# Changing a nanobody's interface with a DUF1902 protein

The target is a DUF1902 domain-containing protein from Acetobacteraceae.

Target sequence: MTKFTIRAHWDTDARVWWAESEDVPGLVAEAETHEALIADLRMIVPELLMLNTPEVHHDRMIMSIISDQAEEVSYA

Starting nanobody, numbered sequentially along the chain: QVQLQESGGGSVQPGGSLTLSCAASGYTYSIALMGWFRQAPGKENEGVAAINLRDGETTYADSVKGRFTISRDNAKDTVYLRMNSLKPEDTAIYYCASGFSSRFSERTMQYWGQGTQVTVSS

In silico complex, binder last:
Amino acid sequence: MTKFTIRAHWDTDARVWWAESEDVPGLVAEAETHEALIADLRMIVPELLMLNTPEVHHDRMIMSIISDQAEEVSYA
Amino acid sequence: QVQLQESGGGSVQPGGSLTLSCAASGYTYSIALMGWFRQAPGKENEGVAAINLRDGETTYADSVKGRFTISRDNAKDTVYLRMNSLKPEDTAIYYCASGFSSRFSERTMQYWGQGTQVTVSS
Repeated sequence: MTKFTIRAHWDTDARVWWAESEDVPGLVAEAETHEALIADLRMIVPELLMLNTPEVHHDRMIMSIISDQAEEVSYA
Repeated sequence: QVQLQESGGGSVQPGGSLTLSCAASGYTYSIALMGWFRQAPGKENEGVAAINLRDGETTYADSVKGRFTISRDNAKDTVYLRMNSLKPEDTAIYYCASGFSSRFSERTMQYWGQGTQVTVSS
């Protein structure tokens, strides 16, 4: 089992989620919703691993997604 | 290994035309989008044009609509940017980029070329 940590960030100005990872070389991803980001990552991560590290085969791969979103709140 | 190679840059006078080419190699058929970004001196990188490799849909920055045309060859491994009615403001390094998402953004482009200079001056 190999675990790949992916960090997702909400960009308040652009209103998108974007992702990065030290464990997946070359990973960039951006989507309007968290669900769309995860769907993209399911396709992108295995493809990048096959293209960029073809000498390594992982029997079982786990994406561990850590997401960060800051929201301003106020009293009613 | 995925590689993108640009060609076709150069110097032209205002009102002139250039066509840029980007040849891609080392891909699987999973690449969804190819496109062009540009960076002028002292400016941030700007998306210029993109083509969806699956359905041929094109996207253009407002500043180039009507003047630039993105297209692809039948093998879908080469993308072209035909630039007409060039202005001094179009002067920049032009970069080819590709990604697995159909969303046109710097943060969706997995692979980048080295860049080719376009200069528009009298």

All structures and outcomes here are computed, not measured, with each effect judged by comparing predicted interfaces.

## Round 1: Q110H

The predicted effect of Q110H on target engagement is a large improvement over the starting baseline. In the binder's CDR3, Q110 hydrogen bonds to the backbone of target V28 and rests against target L48. Histidine keeps both interactions and also reaches target I44. Its flat ring may suit a spot that pairs a polar backbone group with a hydrophobic helix surface, though the added contact need not explain the whole gain. Q110H is carried forward.

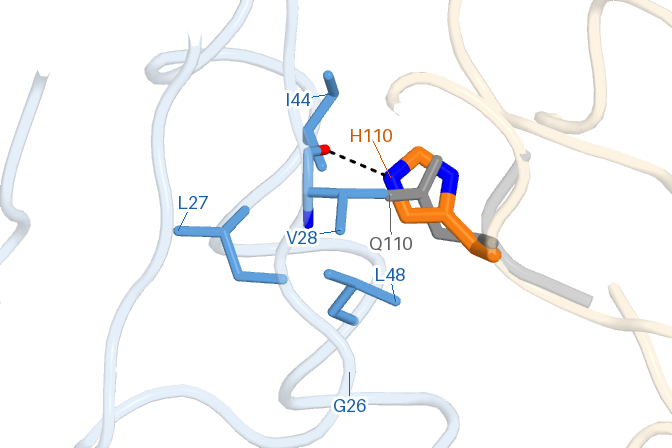
Q110H beside target V28, I44 and L48, with the old side chain in gray, the new one in orange and target residues in blue. Throughout, dashed lines are the polar contacts of just the one model drawn; the description keeps to bonds found in a majority of the models.

## Round 2: F100L, S101A and T108A

The effect of F100L, S101A and T108A on modelled binding is favorable. Within CDR3, leucine at 100 retains phenylalanine's packing against target I44, E47, L48 and L51, giving up M43. A101 grazes target D40, as serine did, and now M43 and I44 too. A108 leaves target E30 and only brushes V28. Smaller or less polar side chains may fit more comfortably here, but no single change can take the credit. All three join the baseline.

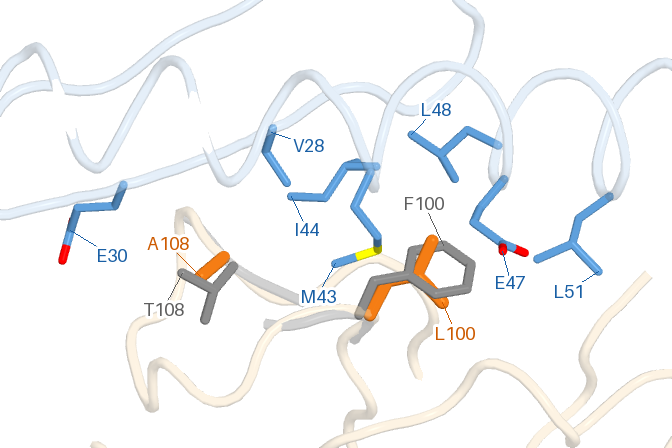
F100L and T108A, shown with target V28, E30, M43, I44, E47, L48 and L51.

## Round 3: S30T, R103N and A108M

With S30T, R103N and A108M, the binder is predicted to bind far worse. In CDR1, threonine loses the hydrogen bond that S30 makes to target E47. In CDR3, the short, neutral N103 has no stable contact, whereas arginine forms salt bridges with target E30 and E32. M108 gains packing on target A29 and E30, while binder L100 slips off I44. The lost polar interactions plausibly outweigh the new packing, and the baseline stays.

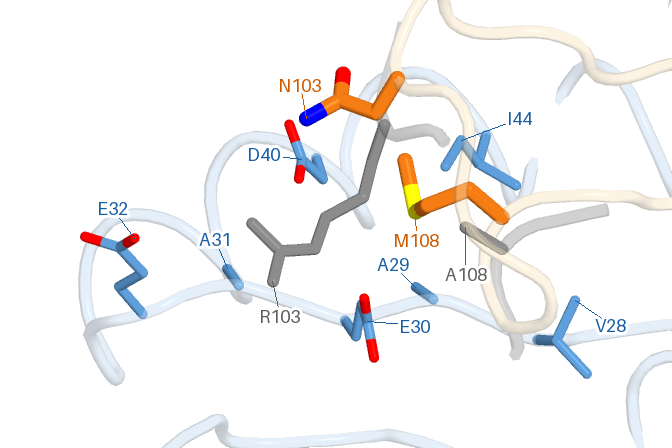
A108M and R103N near target V28, A29, E30, A31 and E32.

## Round 4: H110M and Y111M

Set against the baseline, H110M with Y111M is computed to be far worse. Baseline H110 bonds to the target's V28 backbone and packs against V28, I44 and L48, while its neighbor Y111 lies on target L51 and hydrogen bonds to N52. The variant has no reliable pose, so its contacts are unknown. Methionine is hydrophobic but donates no side-chain hydrogen bond, which may matter at either position. The pair is dropped.

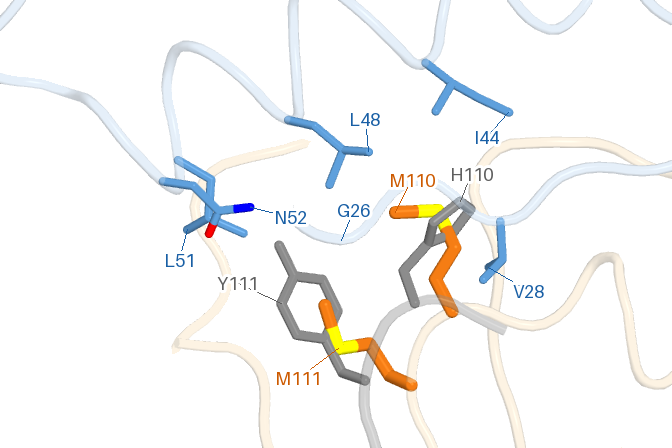
H110M and Y111M, with target V28, I44, L48, L51 and N52.

## Round 5: S105V

Predicted target engagement falls sharply with S105V. The hydroxyl of CDR3 residue S105 hydrogen bonds to target E30, whereas valine can only press against it. Binder R107 gains packing on E30, but R103 loses its salt bridge to target E32. The likely cost is placing a nonpolar group beside a carboxylate that previously had a hydrogen-bond donor there. Serine stays.

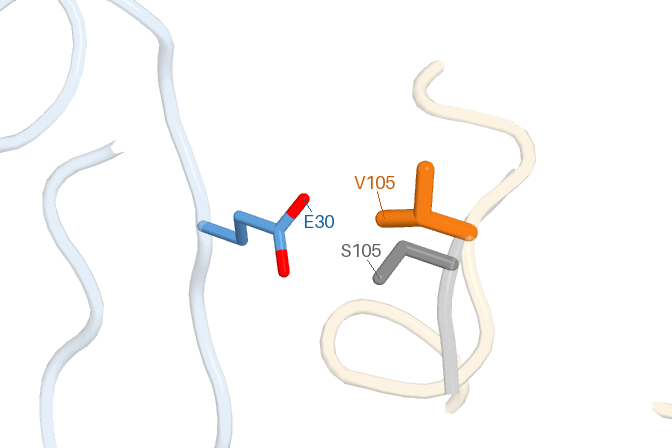
S105V next to target E30.

## Round 6: S102R and H110Q

The effect of S102R and H110Q on computed binding is about neutral. Neither serine nor arginine at CDR3 position 102 holds a contact with the target. Q110 preserves the bond to the target's V28 backbone and the packing on V28 and L48, but loses I44, while binder Y111 picks up L48.

Undoing round 1 costs surprisingly little here. The newer surroundings or R102 may compensate, so histidine's advantage seems to depend on context. The baseline is unchanged.

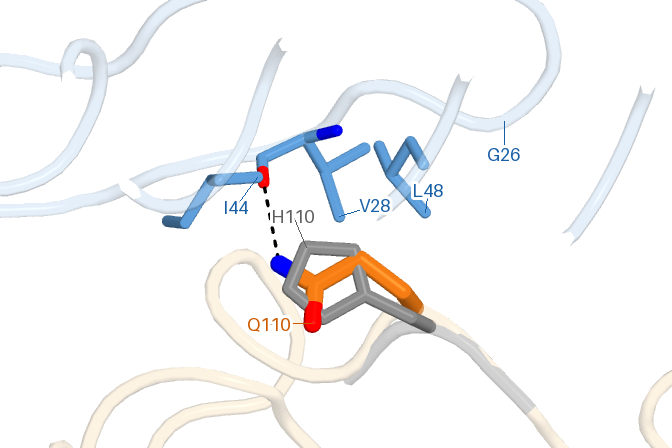
H110Q among target G26, V28, I44 and L48.

## Round 7: S30R

As for S30R, the binder ends up with weaker predicted binding. Arginine replaces serine's hydrogen bond to target E47 with a salt bridge and some packing, while binder R103 loses its bridge to target E32. The contacts do not clearly explain the decline. One possibility is that the new charge pair does not repay the cost of immobilizing a long, well-solvated side chain. The change is discarded.

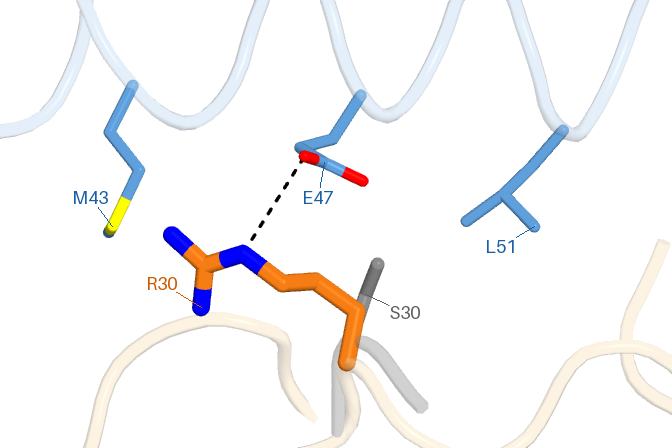
S30R beside target M43, E47 and L51.

## Round 8: L100R

Compared with the baseline, L100R comes out far worse in the prediction. Binder L100 sits on the helical patch formed by target I44, E47, L48 and L51, and with arginine the complex cannot be modelled with confidence. Although E47 offers an opposite charge, the patch is mostly hydrophobic and probably accommodates a charged group poorly. Leucine is kept.

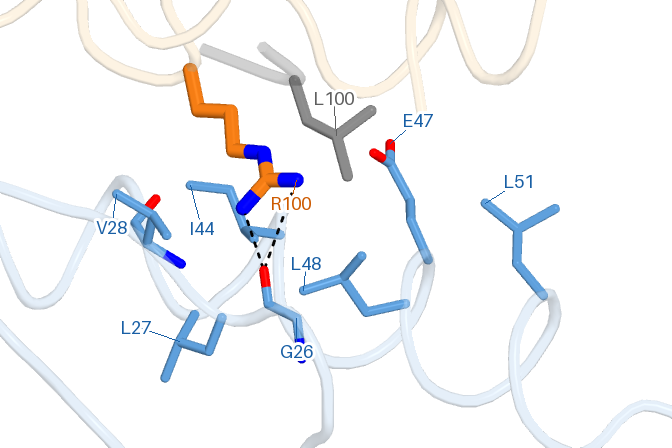
L100R with target V28, I44, E47, L48 and L51.

## Round 9: S105R and R107D

The modelled effect of S105R and R107D on engagement is a steep reduction, and no dependable pose emerges. In the baseline, CDR3 residue R107 forms salt bridges with target D11 and E30, packs against W18 and makes a backbone-to-backbone hydrogen bond with A29. Aspartate would bring a negative charge to this acidic site, while R105 would replace a compact partner of E30 with a bulky one. Either could do harm, and neither is retained.

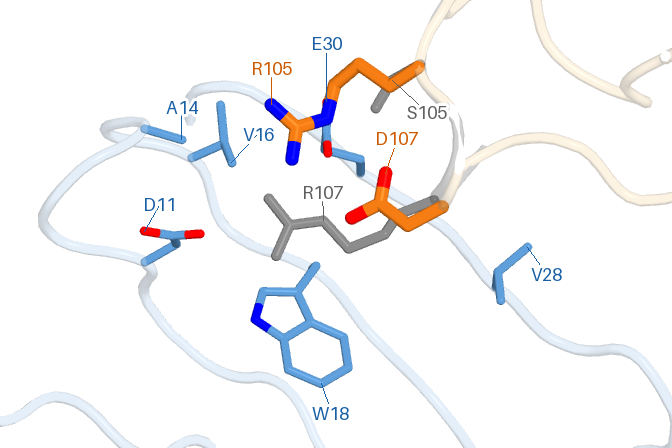
R107D and S105R laid onto the earlier design's pose, near target D11, W18 and E30.

## Round 10: Y27F and R107Y

The effect of Y27F and R107Y on predicted binding is strongly detrimental. In CDR1, Y27 packs against target L51, but phenylalanine makes no lasting contact. Y107 only skims target V28, A29 and E30, losing arginine's salt bridges, backbone bond and W18 packing. An aromatic ring seems a poor substitute for positive charge here, although Y27F may share the blame. The baseline stands.

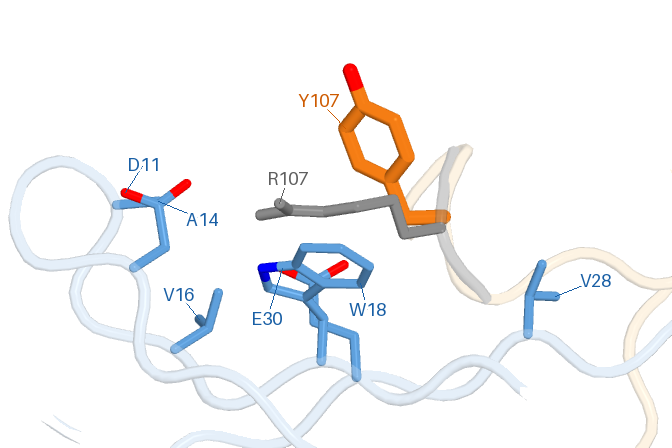
R107Y alongside target D11, W18, V28 and E30.

## Round 11: L100M

With L100M, the binder is expected to bind less well. Methionine still covers target I44, E47 and L48 but misses L51. The hydrogen bonds from binder S30 to target E47 and from binder Y111 to target N52 also disappear. Hydrophobicity alone appears insufficient: leucine's branched shape may seat the loop in a way that supports nearby contacts. L100 remains.

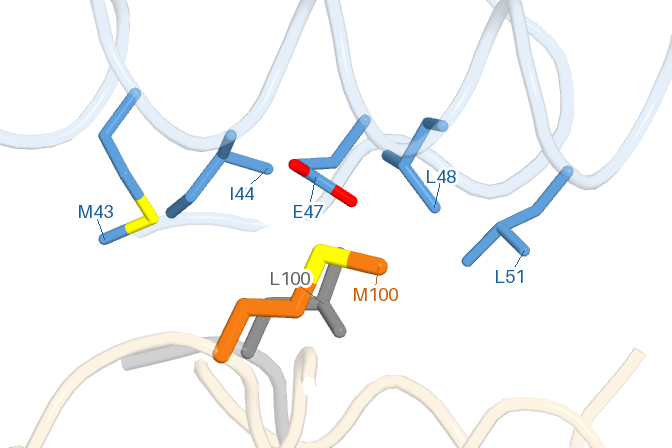
L100M against target M43, I44, E47, L48 and L51.

## Round 12: L100P, R103Y and Y111K

The combination of L100P, R103Y and Y111K is computed to fall far below the baseline, with no trustworthy pose. Proline would restrict the CDR3 backbone and offer less surface to the target helix. Tyrosine cannot reproduce R103's salt bridges to target E30 and E32, and lysine removes the ring that lies on target L51. Their separate effects cannot be untangled, and all are dropped.

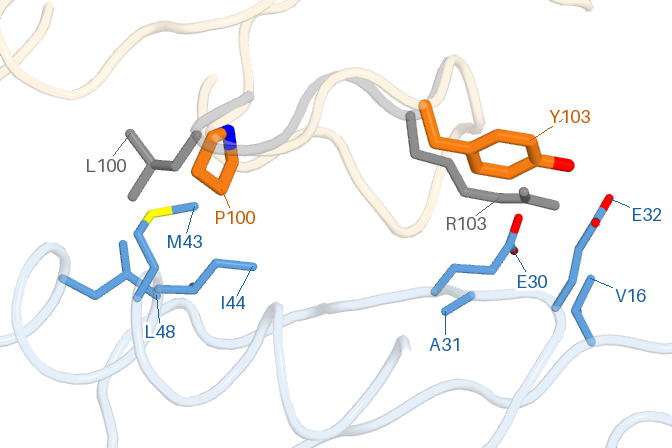
L100P and R103Y overlaid on the earlier design's pose, with target E30, E32, I44 and L48.

## Round 13: Y27R and A108L

Predicted engagement is greatly reduced by Y27R and A108L, and the binder's placement becomes uncertain. Arginine puts a charge where binder Y27 meets the hydrophobic target L51. Leucine adds bulk where A108 makes only glancing contact with target V28, possibly disturbing CDR3. Both explanations are tentative, and the baseline is kept.

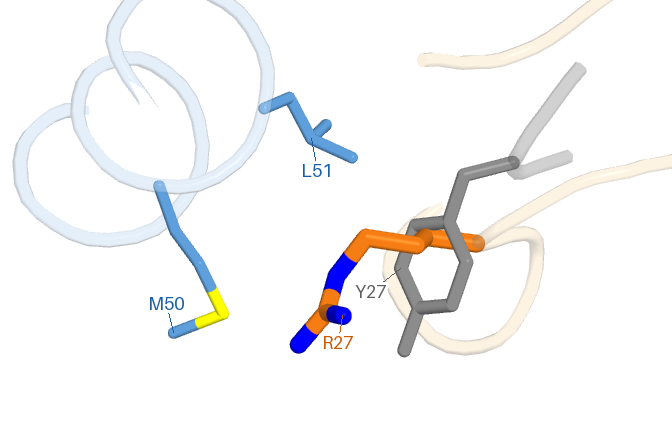
Y27R near target M50 and L51.

## Round 14: A101V, R103G and M109I

The modelled effect of A101V, R103G and M109I on binding is highly unfavorable, leaving no convincing pose. In the baseline, A101 lightly touches target D40, M43 and I44, and M109 brushes target V28. Valine and isoleucine branch close to the backbone and might alter the shape of CDR3, while glycine removes R103's salt bridges and adds flexibility. None of the three is adopted.

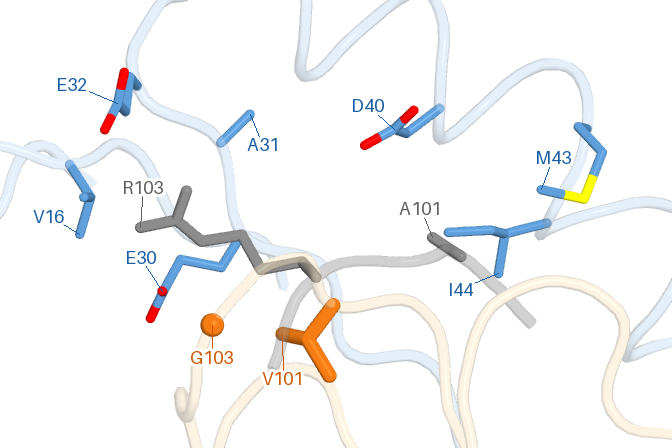
R103G and A101V placed on the earlier design's pose, with target E30, E32, D40, M43 and I44.

## Round 15: A108T and H110R

As for A108T and H110R, predicted binding ends up far weaker, and the pose is unresolved. Arginine can donate hydrogen bonds, but it is longer than histidine and carries a charge toward target V28, I44 and L48. Threonine at 108 is compatible with a pose in the starting design, so H110R is the likelier cause, though it is not tested alone. The baseline holds.

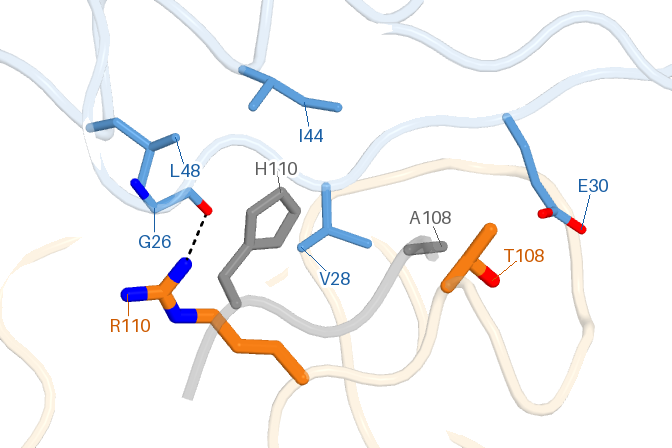
H110R and A108T with target V28, E30, I44 and L48.

## Round 16: S30Y and I31L

Relative to the baseline, S30Y with I31L is predicted to be better. Tyrosine trades serine's hydrogen bond to target E47 for packing across E47, M50 and L51, extending CDR1's coverage of the helix. Neither isoleucine nor leucine at binder position 31 makes steady target contact. The broad ring is a plausible source of the gain, but L31 could help indirectly by shaping the loop. Both changes enter the baseline.

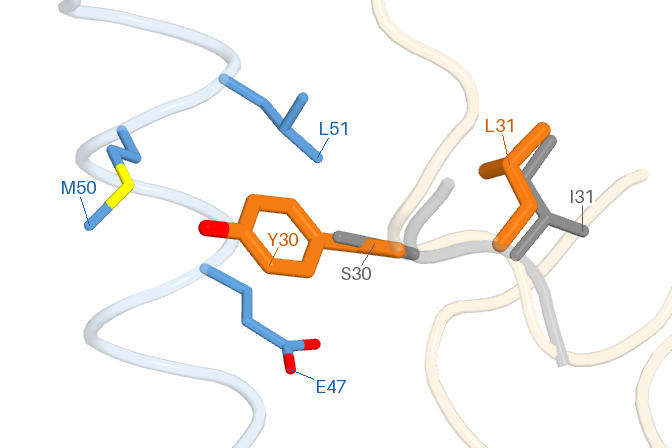
S30Y and I31L beside target E47, M50 and L51.

## Round 17: R103Q and R107K

The computed effect of R103Q and R107K on engagement is a large drop, with no credible pose. In this baseline, R103 bridges to target E30, while R107 bridges to D11 and E30 and packs against W18. Glutamine removes one charge. Lysine keeps the other but lacks arginine's flat guanidinium group, which can engage several partners at once. The pair cannot show whether lysine alone would suffice, and both arginines stay.

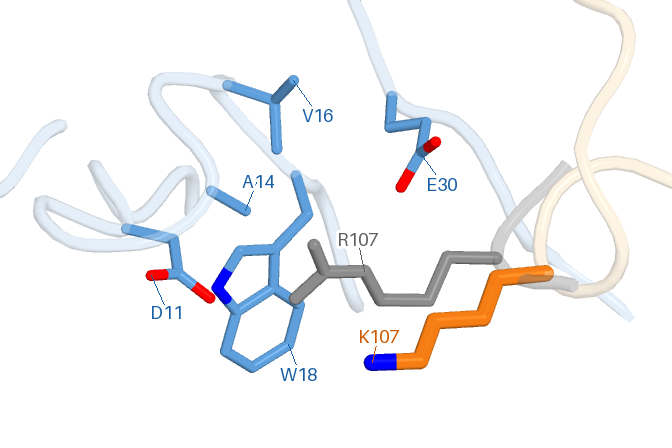
R107K with target D11, A14, V16, W18 and E30.

## The resulting design

The best design overall comes from round 16 and carries S30Y, I31L, F100L, S101A, T108A and Q110H. It is predicted to bind far better than the start, with a confidently modelled interface.

Final sequence: QVQLQESGGGSVQPGGSLTLSCAASGYTYYLALMGWFRQAPGKENEGVAAINLRDGETTYADSVKGRFTISRDNAKDTVYLRMNSLKPEDTAIYYCASGLASRFSERAMHYWGQGTQVTVSS

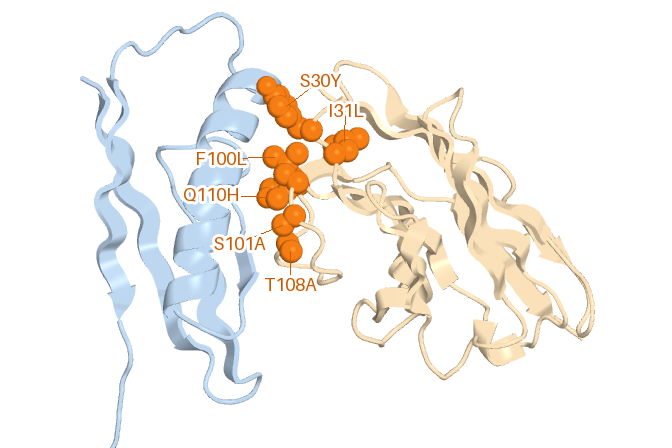
The whole final complex, with the target in pale blue, the binder in pale orange and the side chains that differ from the start as orange spheres.

## What this target wants from a binder

The predictions favor hydrophobic coverage of the target's helical patch at I44, E47, L48, M50 and L51. Leucine at binder position 100 does better than methionine or arginine, and tyrosines at 27, 30 and 111 gather around target L51, with Y111 also bonding to N52. Position 110 appears to suit a moderately sized hydrogen-bond donor for the target's V28 backbone. Histidine is the choice here, though glutamine is tolerated alongside S102R.

On the target's acidic strands, the predictions favor positive charges and hydrogen-bond donors. Binder R107 spans D11, E30 and W18, while R103 and the small hydroxyl of S105 converge on E30. Every variant that replaces either arginine fares far worse, although each includes other changes.

The clearest things to avoid are arginine at 100 and valine at 105, with arginine at 30 and methionine at 100 carrying smaller predicted costs. Enlarging the alanines at 101 and 108 is also unpromising, on evidence from combined changes only. Overall, the models favor well-shaped nonpolar side chains against the helix and charged or polar ones around target D11 and E30.